The target was a bacterial protein of the nucleotidyltransferase family. Its binding site was mostly helical, with exposed phenylalanines set among acidic side chains, and the binder was an antibody Fv.

Target sequence: MKLTREYVLEQLEQHAEELRAFGVTRIGLFGSVARGEASEDSDLDFVIELKEYTSDAFFDTAFFLEDLFGCKVDIGTIRSIRPELKDQILSEAVYAETI

Starting antibody: VH: QVQLVQSGSELKKPGASVKVSCKASEYTFTIFGMNWVKQAPGQGFEWMGWINRNVGKTTYAQGFTGRFVFSLDTSVSTAYLQISSLKAEDTATYYCANSIYRQIAYWGQGTTVTVSS VL: DVVMTQTPPSLPVNPGEPASISCRSSQSLLLGGTFMLLHWYLQKPGQSPQLLIYKYHKLFSGVPDRFSGSGSGTDFTLKISWVEAEDVGVYFCSQGYKKPTTFGGGTKLEIK

Co-folded model of the target and the binder:
Amino acid sequence: MKLTREYVLEQLEQHAEELRAFGVTRIGLFGSVARGEASEDSDLDFVIELKEYTSDAFFDTAFFLEDLFGCKVDIGTIRSIRPELKDQILSEAVYAETI
Amino acid sequence: QVQLVQSGSELKKPGASVKVSCKASEYTFTIFGMNWVKQAPGQGFEWMGWINRNVGKTTYAQGFTGRFVFSLDTSVSTAYLQISSLKAEDTATYYCANSIYRQIAYWGQGTTVTVSS
Amino acid sequence: DVVMTQTPPSLPVNPGEPASISCRSSQSLLLGGTFMLLHWYLQKPGQSPQLLIYKYHKLFSGVPDRFSGSGSGTDFTLKISWVEAEDVGVYFCSQGYKKPTTFGGGTKLEIK
Repeated sequence: MKLTREYVLEQLEQHAEELRAFGVTRIGLFGSVARGEASEDSDLDFVIELKEYTSDAFFDTAFFLEDLFGCKVDIGTIRSIRPELKDQILSEAVYAETI
Repeated sequence: QVQLVQSGSELKKPGASVKVSCKASEYTFTIFGMNWVKQAPGQGFEWMGWINRNVGKTTYAQGFTGRFVFSLDTSVSTAYLQISSLKAEDTATYYCANSIYRQIAYWGQGTTVTVSS
Repeated sequence: DVVMTQTPPSLPVNPGEPASISCRSSQSLLLGGTFMLLHWYLQKPGQSPQLLIYKYHKLFSGVPDRFSGSGSGTDFTLKISWVEAEDVGVYFCSQGYKKPTTFGGGTKLEIK
């Protein structure tokens, strides 16, 4: 089943309480799924912000999203984005509304 | 409390099929996938694979890619393991188990399948 | 596959004495910082497994604090500060780092 931008964002909203429990304060989808160019093998790319930047918060969020969507998930924090890519990623990202 | 209740133990002949059910009593079935784990008599555990609830994607461990089929019926919160062409080596207790945040936290009570002539 | 090796295979202990069980992985389980998906289970006689410790050191809900876990990237230890009769069973470590999820061979804890 191909993942769509709309489906991914709906699932993020539905699971906002779990994401907040990990300390996620913002989450945005970018990459091929956000652009509507995804295939069935596409990874999901997220940019996140965390209340506290701990290993637990980061990896729990990554693994939760992988299990939720059944595919490989790449997450990055705004702090960790390479400066040369930051403007592109942030202009492309579509954020969940309630997180 | 998550509870996973499995169907009863089965005695089967070689070549038959069996379908083990695993009914979840709580929310975690609808978010997380269901793992299946084999424990042969007197032995440890082999992870057989996993089925994702949201997209229906299945992952089978290498030794379980043929005769083993995982399925879900979300309308009754039930996962299934079907084993076809049963062999004596399939004699084992089979567990369904929920993983939460990559930890298997809740196990069913197990279903013993005995394959004998 | 990540191979999980447990020692000892059998552990007879007098009631009230400490116990220690080792688990070694064939690959480092460290993802970053102190994040490691190494878990401990107890299978009591005739029962299904129950989770004791997750993320190598965290106690699962309802588990007594006489149980503790520690470890590094490849070497992990479960300790029981004093053994009670209800602790009898087979202990398993497991890694959730890579699929397939793999388990140690088990340690049978017995009362002497």

All structures and changes in binding described here were predicted by computation, and none was checked by experiment. Numbering runs sequentially along each chain, and residues without a heavy-chain or light-chain label belong to the target.

At the start, light-chain L31, F35 and L37 gathered around target F63, while light-chain K55 and K58 paired with target D60 and D56, respectively. Heavy-chain R102 formed salt bridges with target E66 and D67. This antibody was the first working design, the best so far, on which each step was built and against which it was judged.

## Step 1

Heavy-chain R102->Q + light-chain L31->F + light-chain G33->Q was predicted to bind worse and was dropped. In CDR-H3, glutamine still lay against F63 but, being neutral, lost both salt bridges. Two backbone hydrogen bonds disappeared elsewhere. New contacts, including a salt bridge from light-chain K99 to target D67, apparently did not compensate.

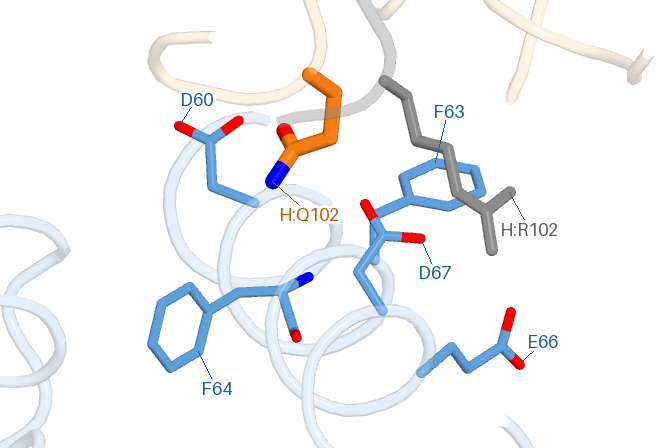
Heavy-chain R102->Q, with the old side chain in gray, the new one in orange, and target residues including F63, E66 and D67 in blue. Here and below, any dashes link polar atoms that lie close in one sampled model; the discussion ignores those that don't recur across predictions.

## Step 2

With heavy-chain I31->T + heavy-chain V55->I + light-chain G32->Y, the antibody was predicted to bind worse, so the working design stood. Both heavy-chain residues had only grazed the target, while the glycine's backbone had hydrogen-bonded to S55. Tyrosine may have disturbed that loop, but the variant could not be placed reliably, leaving the cause open.

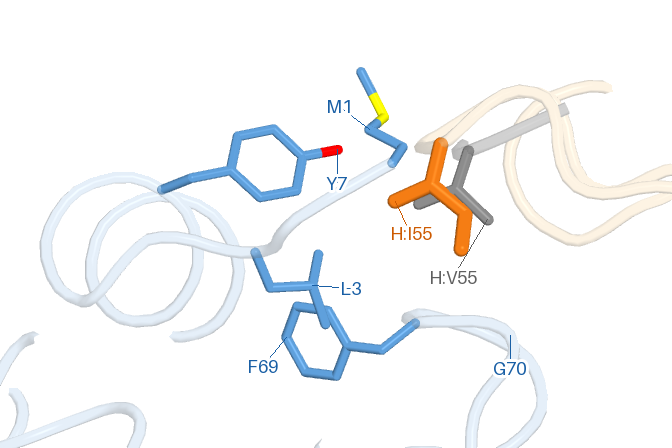
Heavy-chain V55->I near target M1, L3, F69 and G70.

## Step 3

Heavy-chain K57->A + light-chain L31->N gave a variant predicted to bind far worse, and it was discarded. The lysine had hydrogen-bonded to the backbone of G70, and the leucine had covered F59 and F63. No dependable structure emerged, though a small polar asparagine is plausibly a poor partner for two aromatic rings.

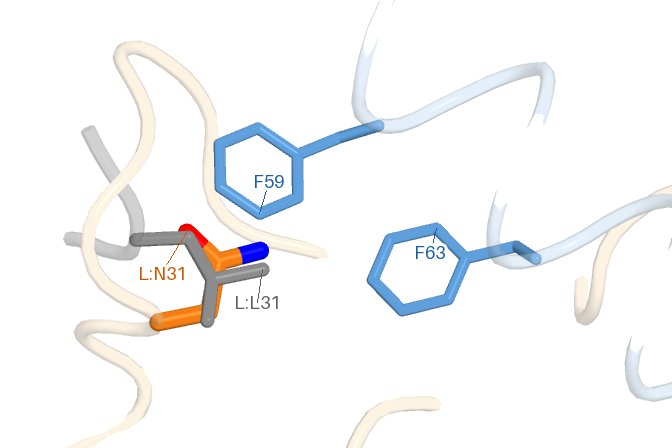
Light-chain L31->N beside target F59 and F63.

## Step 4

The pair heavy-chain I31->V + light-chain F35->E was predicted to bind worse and was not kept. The phenylalanine had spanned S55, D56, F59 and F63. Glutamate touched only D56, bringing two negative charges together. That probably mattered more than the faint contacts lost at heavy-chain position 31, although heavy-chain R102 also let go of target D67.

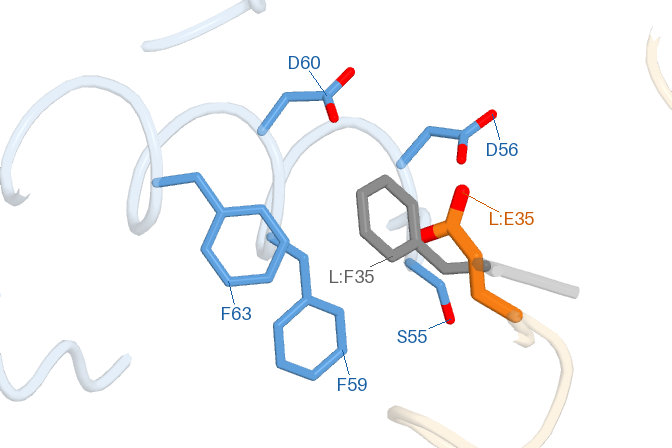
Light-chain F35->E among target S55, D56, F59 and F63.

## Step 5

Heavy-chain G33->V + light-chain F35->Y was predicted to bind better, and both substitutions entered the working design. Valine rested against D67, where glycine had made no lasting contact. Tyrosine preserved the ring's packing and added a hydrogen bond to D60, its hydroxyl suiting an acid at the edge of an aromatic patch.

Elsewhere, heavy-chain T30 reached target E18 and light-chain K55 gained a salt bridge to target D56, while heavy-chain R102 lost its hold on target D67. Either substitution, or both, could have produced the gain.

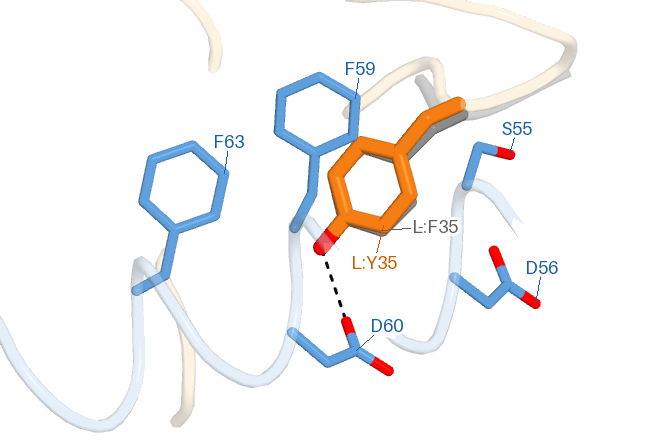
Light-chain F35->Y with target D56, F59, D60 and F63.

## Step 6

After heavy-chain V55->T + light-chain G32->S + light-chain T34->D, the antibody was predicted to bind about as well as before, and the working design stayed unchanged. Threonine met M1 just as the similarly shaped valine had, and aspartate remained at the fringe near S55. Serine gained a backbone hydrogen bond to S55 and contact with F59, without evident net benefit.

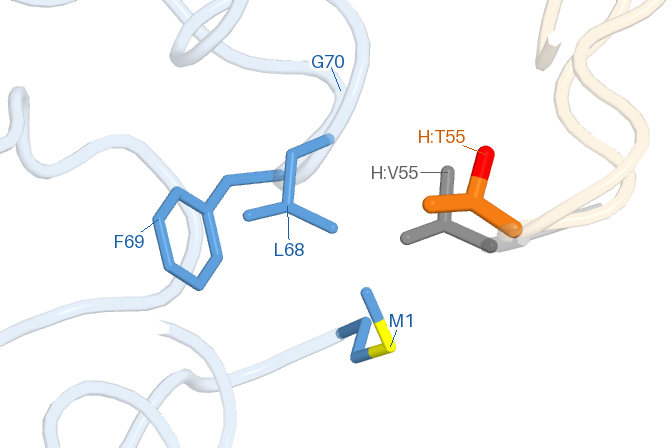
Heavy-chain V55->T near target M1, L68, F69 and G70.

## Step 7

Heavy-chain K57->T + light-chain Y35->F was predicted to bind worse and was set aside. Removing the hydroxyl left most of the ring's packing intact but ended its contact and hydrogen bond with D60. Since the lysine had only brushed G70, this suggested that the hydroxyl mattered, though heavy-chain V55 also lost contact with target M1.

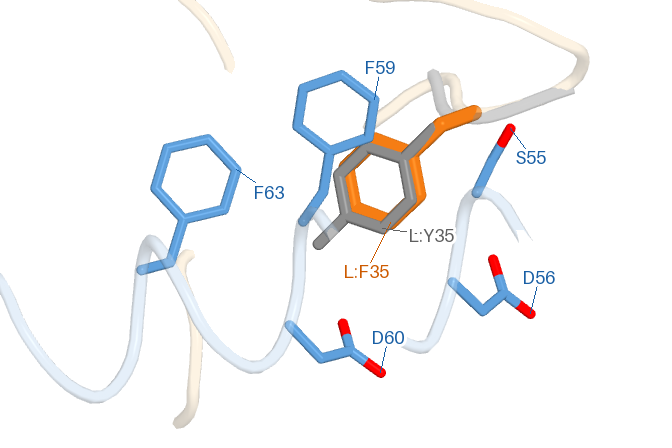
Light-chain Y35->F with target D56, F59, D60 and F63.

## Step 8

A variant carrying heavy-chain F29->A + heavy-chain N54->F + light-chain K55->Q was predicted to bind far worse and was dropped. The old residues had supplied, respectively, packing against H15, a hydrogen bond to the L68 backbone, and salt bridges to D56 and D60. Each replacement lacked the chemistry for its predecessor's job, but without a reliable model of the complex, blame could not be divided.

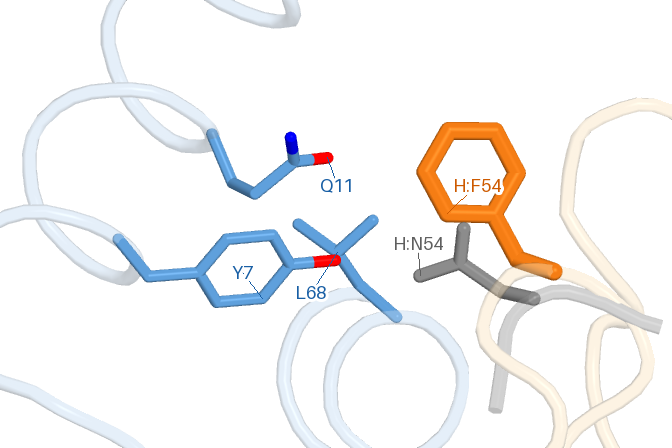
Heavy-chain N54->F near target Y7, Q11 and L68.

## Step 9

Light-chain Y35->N + light-chain L37->P was predicted to bind far worse, and neither was retained. Asparagine hydrogen-bonded to D56 and touched F59 but could not cover the surface that tyrosine had. Proline lost the leucine's contact with F63 and may have strained CDR-L1. The salt bridge from light-chain K55 to target D56 also broke.

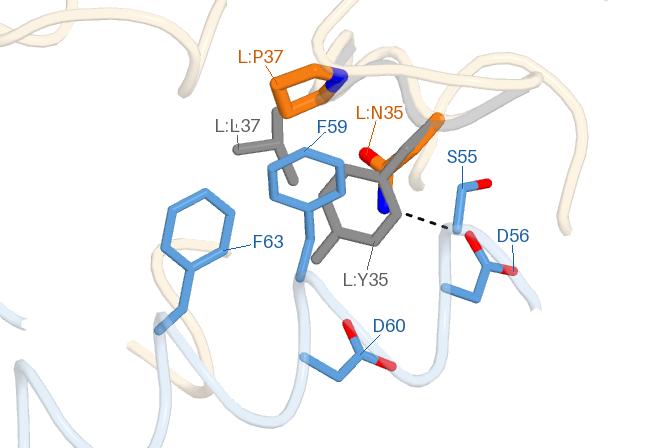
Light-chain Y35->N + light-chain L37->P beside target D56, F59, D60 and F63.

## Step 10

With heavy-chain V55->A + light-chain Y35->N, the antibody was predicted to bind far worse, leaving the working design in place. Alanine no longer reached M1, and asparagine made only a hydrogen bond to D56. This asparagine had now accompanied a large predicted loss twice, suggesting that a polar contact could not replace the ring's broad packing.

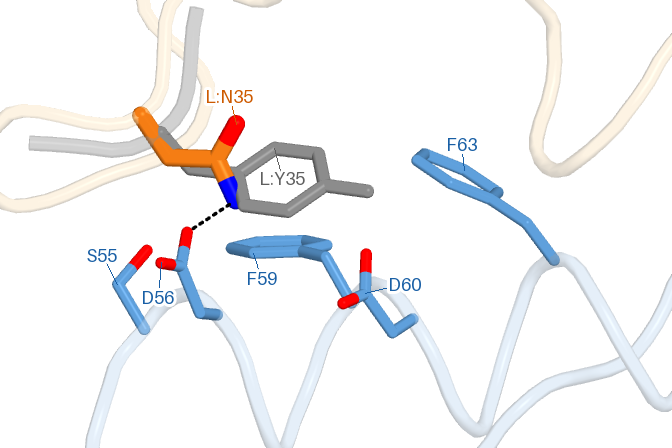
Light-chain Y35->N with target D56, F59, D60 and F63.

## Step 11

Heavy-chain F29->L + heavy-chain F32->A + heavy-chain R102->T was predicted to bind far worse and was discarded. Both phenylalanines had leaned on H15, and the second also on F64, D67 and L68. The arginine had engaged F63 and E66. The variant's placement was uncertain, but shrinking all three side chains probably removed support from both CDR-H1 and CDR-H3.

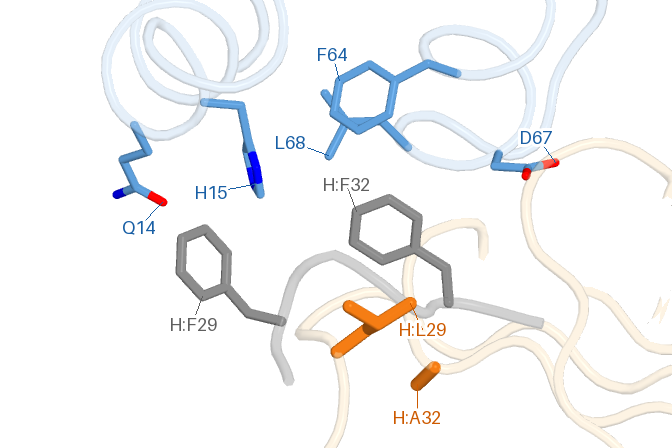
Heavy-chain F32->A + heavy-chain F29->L, overlaid on the working design's pose, near target H15, F64, D67 and L68.

## Step 12

The combination heavy-chain V33->H + heavy-chain R102->W + light-chain Y35->W was predicted to bind far worse and was not adopted. Histidine hydrogen-bonded to D67, and the light-chain tryptophan kept a hydrogen bond to D60. The heavy-chain tryptophan lay against F22, D60 and F63 but gave up the salt bridge to E66.

So many remaining contacts make the size of the drop hard to explain. The larger rings may have crowded the interface, since heavy-chain T30 lost target E18 and heavy-chain F32 lost target D67.

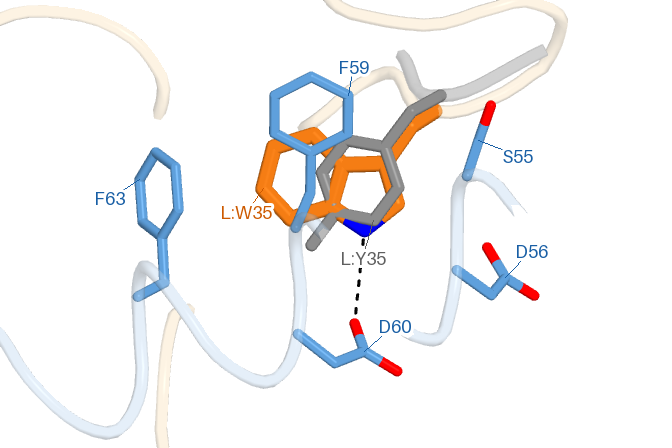
Light-chain Y35->W among target D56, F59, D60 and F63.

## Step 13

Light-chain Y35->P + light-chain L37->I yielded an antibody predicted to bind far worse, so both were dropped. Isoleucine preserved contact with F63, but proline retained only F59 from the tyrosine's footprint. Light-chain L31 came away from target F59 and F63 while light-chain T34 moved onto target F59, suggesting that the loop had been reshaped.

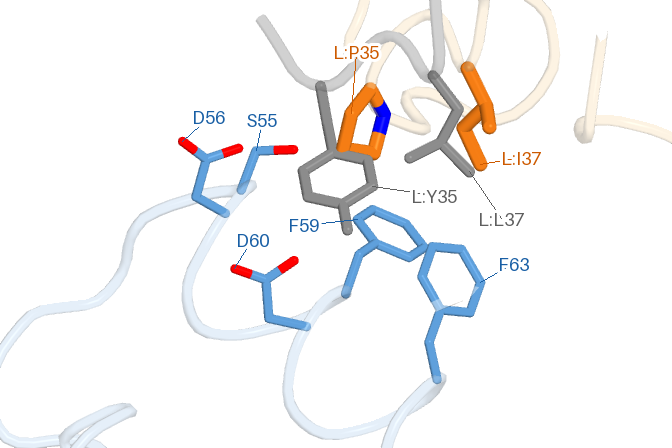
Light-chain Y35->P + light-chain L37->I beside target F59, D60 and F63.

## Step 14

Heavy-chain T30->S + heavy-chain V55->Y + heavy-chain R102->L was predicted to bind far worse and was set aside. The threonine had touched E18, the valine M1, and the arginine F63 and E66. New contacts could not be assigned with confidence. Leucine cannot form a salt bridge, a possible cause shared with the other replacements of this arginine.

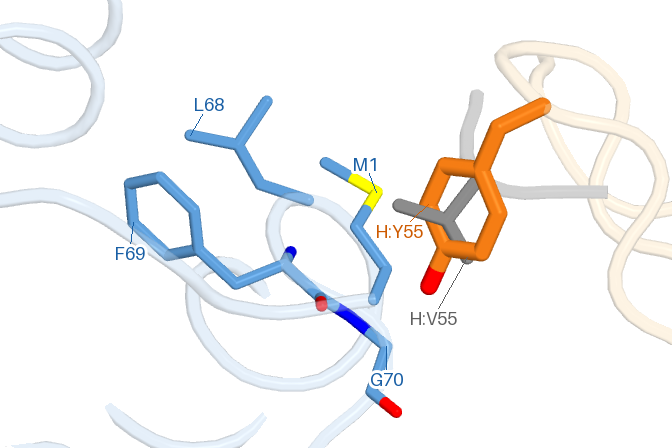
Heavy-chain V55->Y, overlaid on the working design's pose, near target M1, L68, F69 and G70.

## Step 15

With heavy-chain N52->Q + heavy-chain V55->I + heavy-chain Y101->R, the antibody was predicted to bind better, and all three joined the working design. The longer glutamine kept the hydrogen bond to the D67 backbone, added one to the L68 backbone and touched G70. Isoleucine rested on L3 instead of M1.

Arginine retained the tyrosine's contacts with F22 and F64 and its backbone hydrogen bond to D67, while adding contact with F63 and a salt bridge to D60. A long hydrocarbon stem with a positive tip plausibly suited this mix of rings and acids. Heavy-chain F32 lost target F64, and no single substitution could be credited with the net gain.

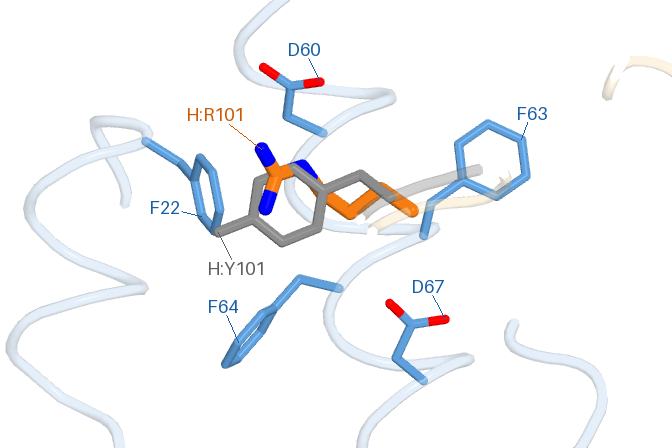
Heavy-chain Y101->R among target F22, D60, F63, F64 and D67.

## Step 16

Heavy-chain I55->V + heavy-chain R101->G was predicted to bind far worse and was not kept. The isoleucine had touched L3, while the arginine had linked the aromatic patch with D60. No trustworthy complex emerged. Because valine had served in earlier working designs, removal of the arginine side chain, perhaps with added loop flexibility, was the likelier cause.

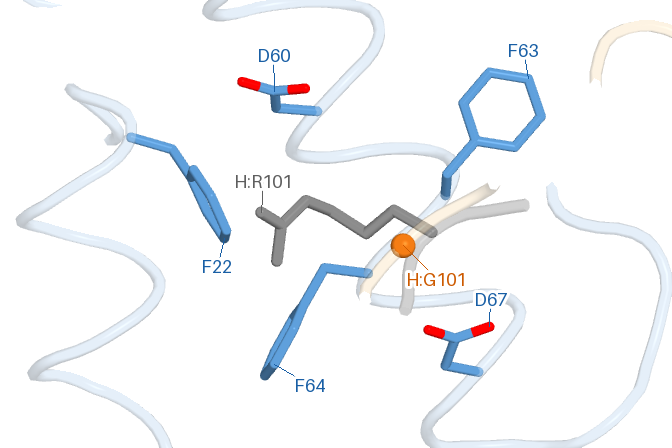
Heavy-chain R101->G, overlaid on the working design's pose, with target F22, D60, F63 and F64.

## Step 17

The variant with heavy-chain F29->S + heavy-chain I55->T was predicted to bind far worse and was discarded. Contacts with H15, E18 and L3 gave way to no stable contact at either position, and the antibody shifted on the target. Threonine had been tolerated in step 6, which pointed toward the missing phenylalanine, although the surrounding sequence now differed.

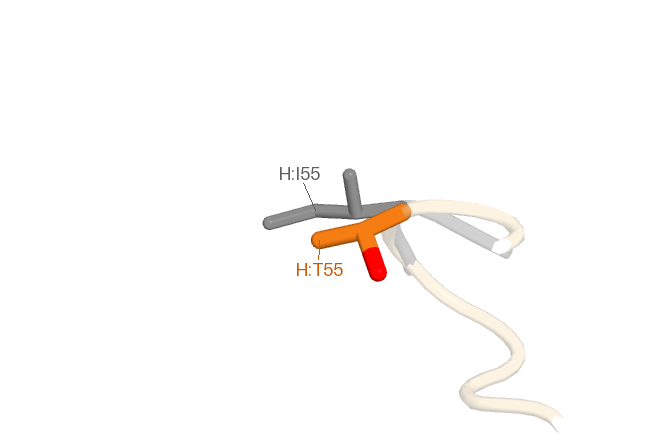
Heavy-chain I55->T, with the working design overlaid on the new pose and no target residue close enough to draw.

## Step 18

Heavy-chain W50->Y + light-chain Y35->F + light-chain L37->W was predicted to bind far worse, and the working design stood. The original tryptophan had lain against E66, the tyrosine had hydrogen-bonded to D60, and the leucine had touched F63. Phenylalanine could not make that bond, and the new tryptophan may have been too bulky beside F63, but the modelled complex was too uncertain to tell.

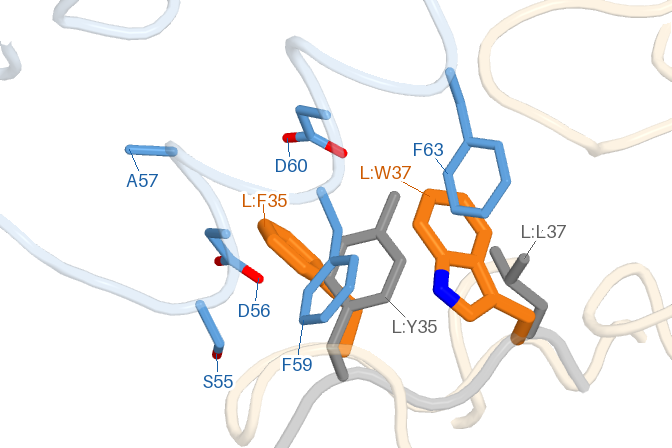
Light-chain Y35->F + light-chain L37->W, overlaid on the working design's pose, near target D56, F59, D60 and F63.

## The resulting design

The best design was the one from step 15, carrying heavy-chain G33->V + N52->Q + V55->I + Y101->R and light-chain F35->Y. It was predicted to bind far better than the starting antibody, with a confidently modelled interface.

Final sequence: VH: QVQLVQSGSELKKPGASVKVSCKASEYTFTIFVMNWVKQAPGQGFEWMGWIQRNIGKTTYAQGFTGRFVFSLDTSVSTAYLQISSLKAEDTATYYCANSIRRQIAYWGQGTTVTVSS VL: DVVMTQTPPSLPVNPGEPASISCRSSQSLLLGGTYMLLHWYLQKPGQSPQLLIYKYHKLFSGVPDRFSGSGSGTDFTLKISWVEAEDVGVYFCSQGYKKPTTFGGGTKLEIK

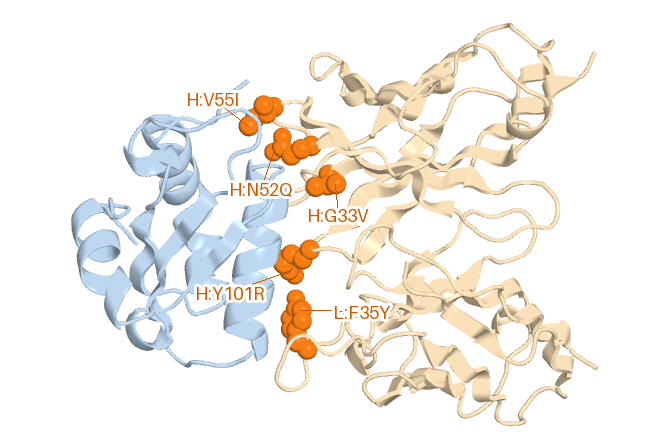
The whole final complex, with the target in pale blue, the antibody in pale orange, and side chains that differ from the start as orange spheres.

## What the predictions favored

The predictions favored side chains that covered the target's phenylalanines while also pairing with a neighbouring acid. Tyrosine at light-chain position 35 and arginine at heavy-chain position 101 both joined target F63 to D60, and arginine at heavy-chain position 102 joined target F63 to E66. Light-chain leucines 31 and 37 added hydrophobic cover, and light-chain lysines 55 and 58 supplied positive charge near the target's aspartates.

Around that core, the favored heavy chain had aromatic rings at positions 29 and 32 against target H15, a compact valine at 33 against target D67, and tryptophan at 50 against target E66. Its glutamine at 52 and lysine at 57 hydrogen-bonded to the target backbone, and its isoleucine at 55 reached target L3.

The predictions disfavored removing those positive charges, shrinking the CDR-H1 rings, placing an acid or a small polar residue at light-chain position 35, and introducing proline or tryptophan beside target F63. Because every step combined substitutions, these preferences remain inferences about individual positions.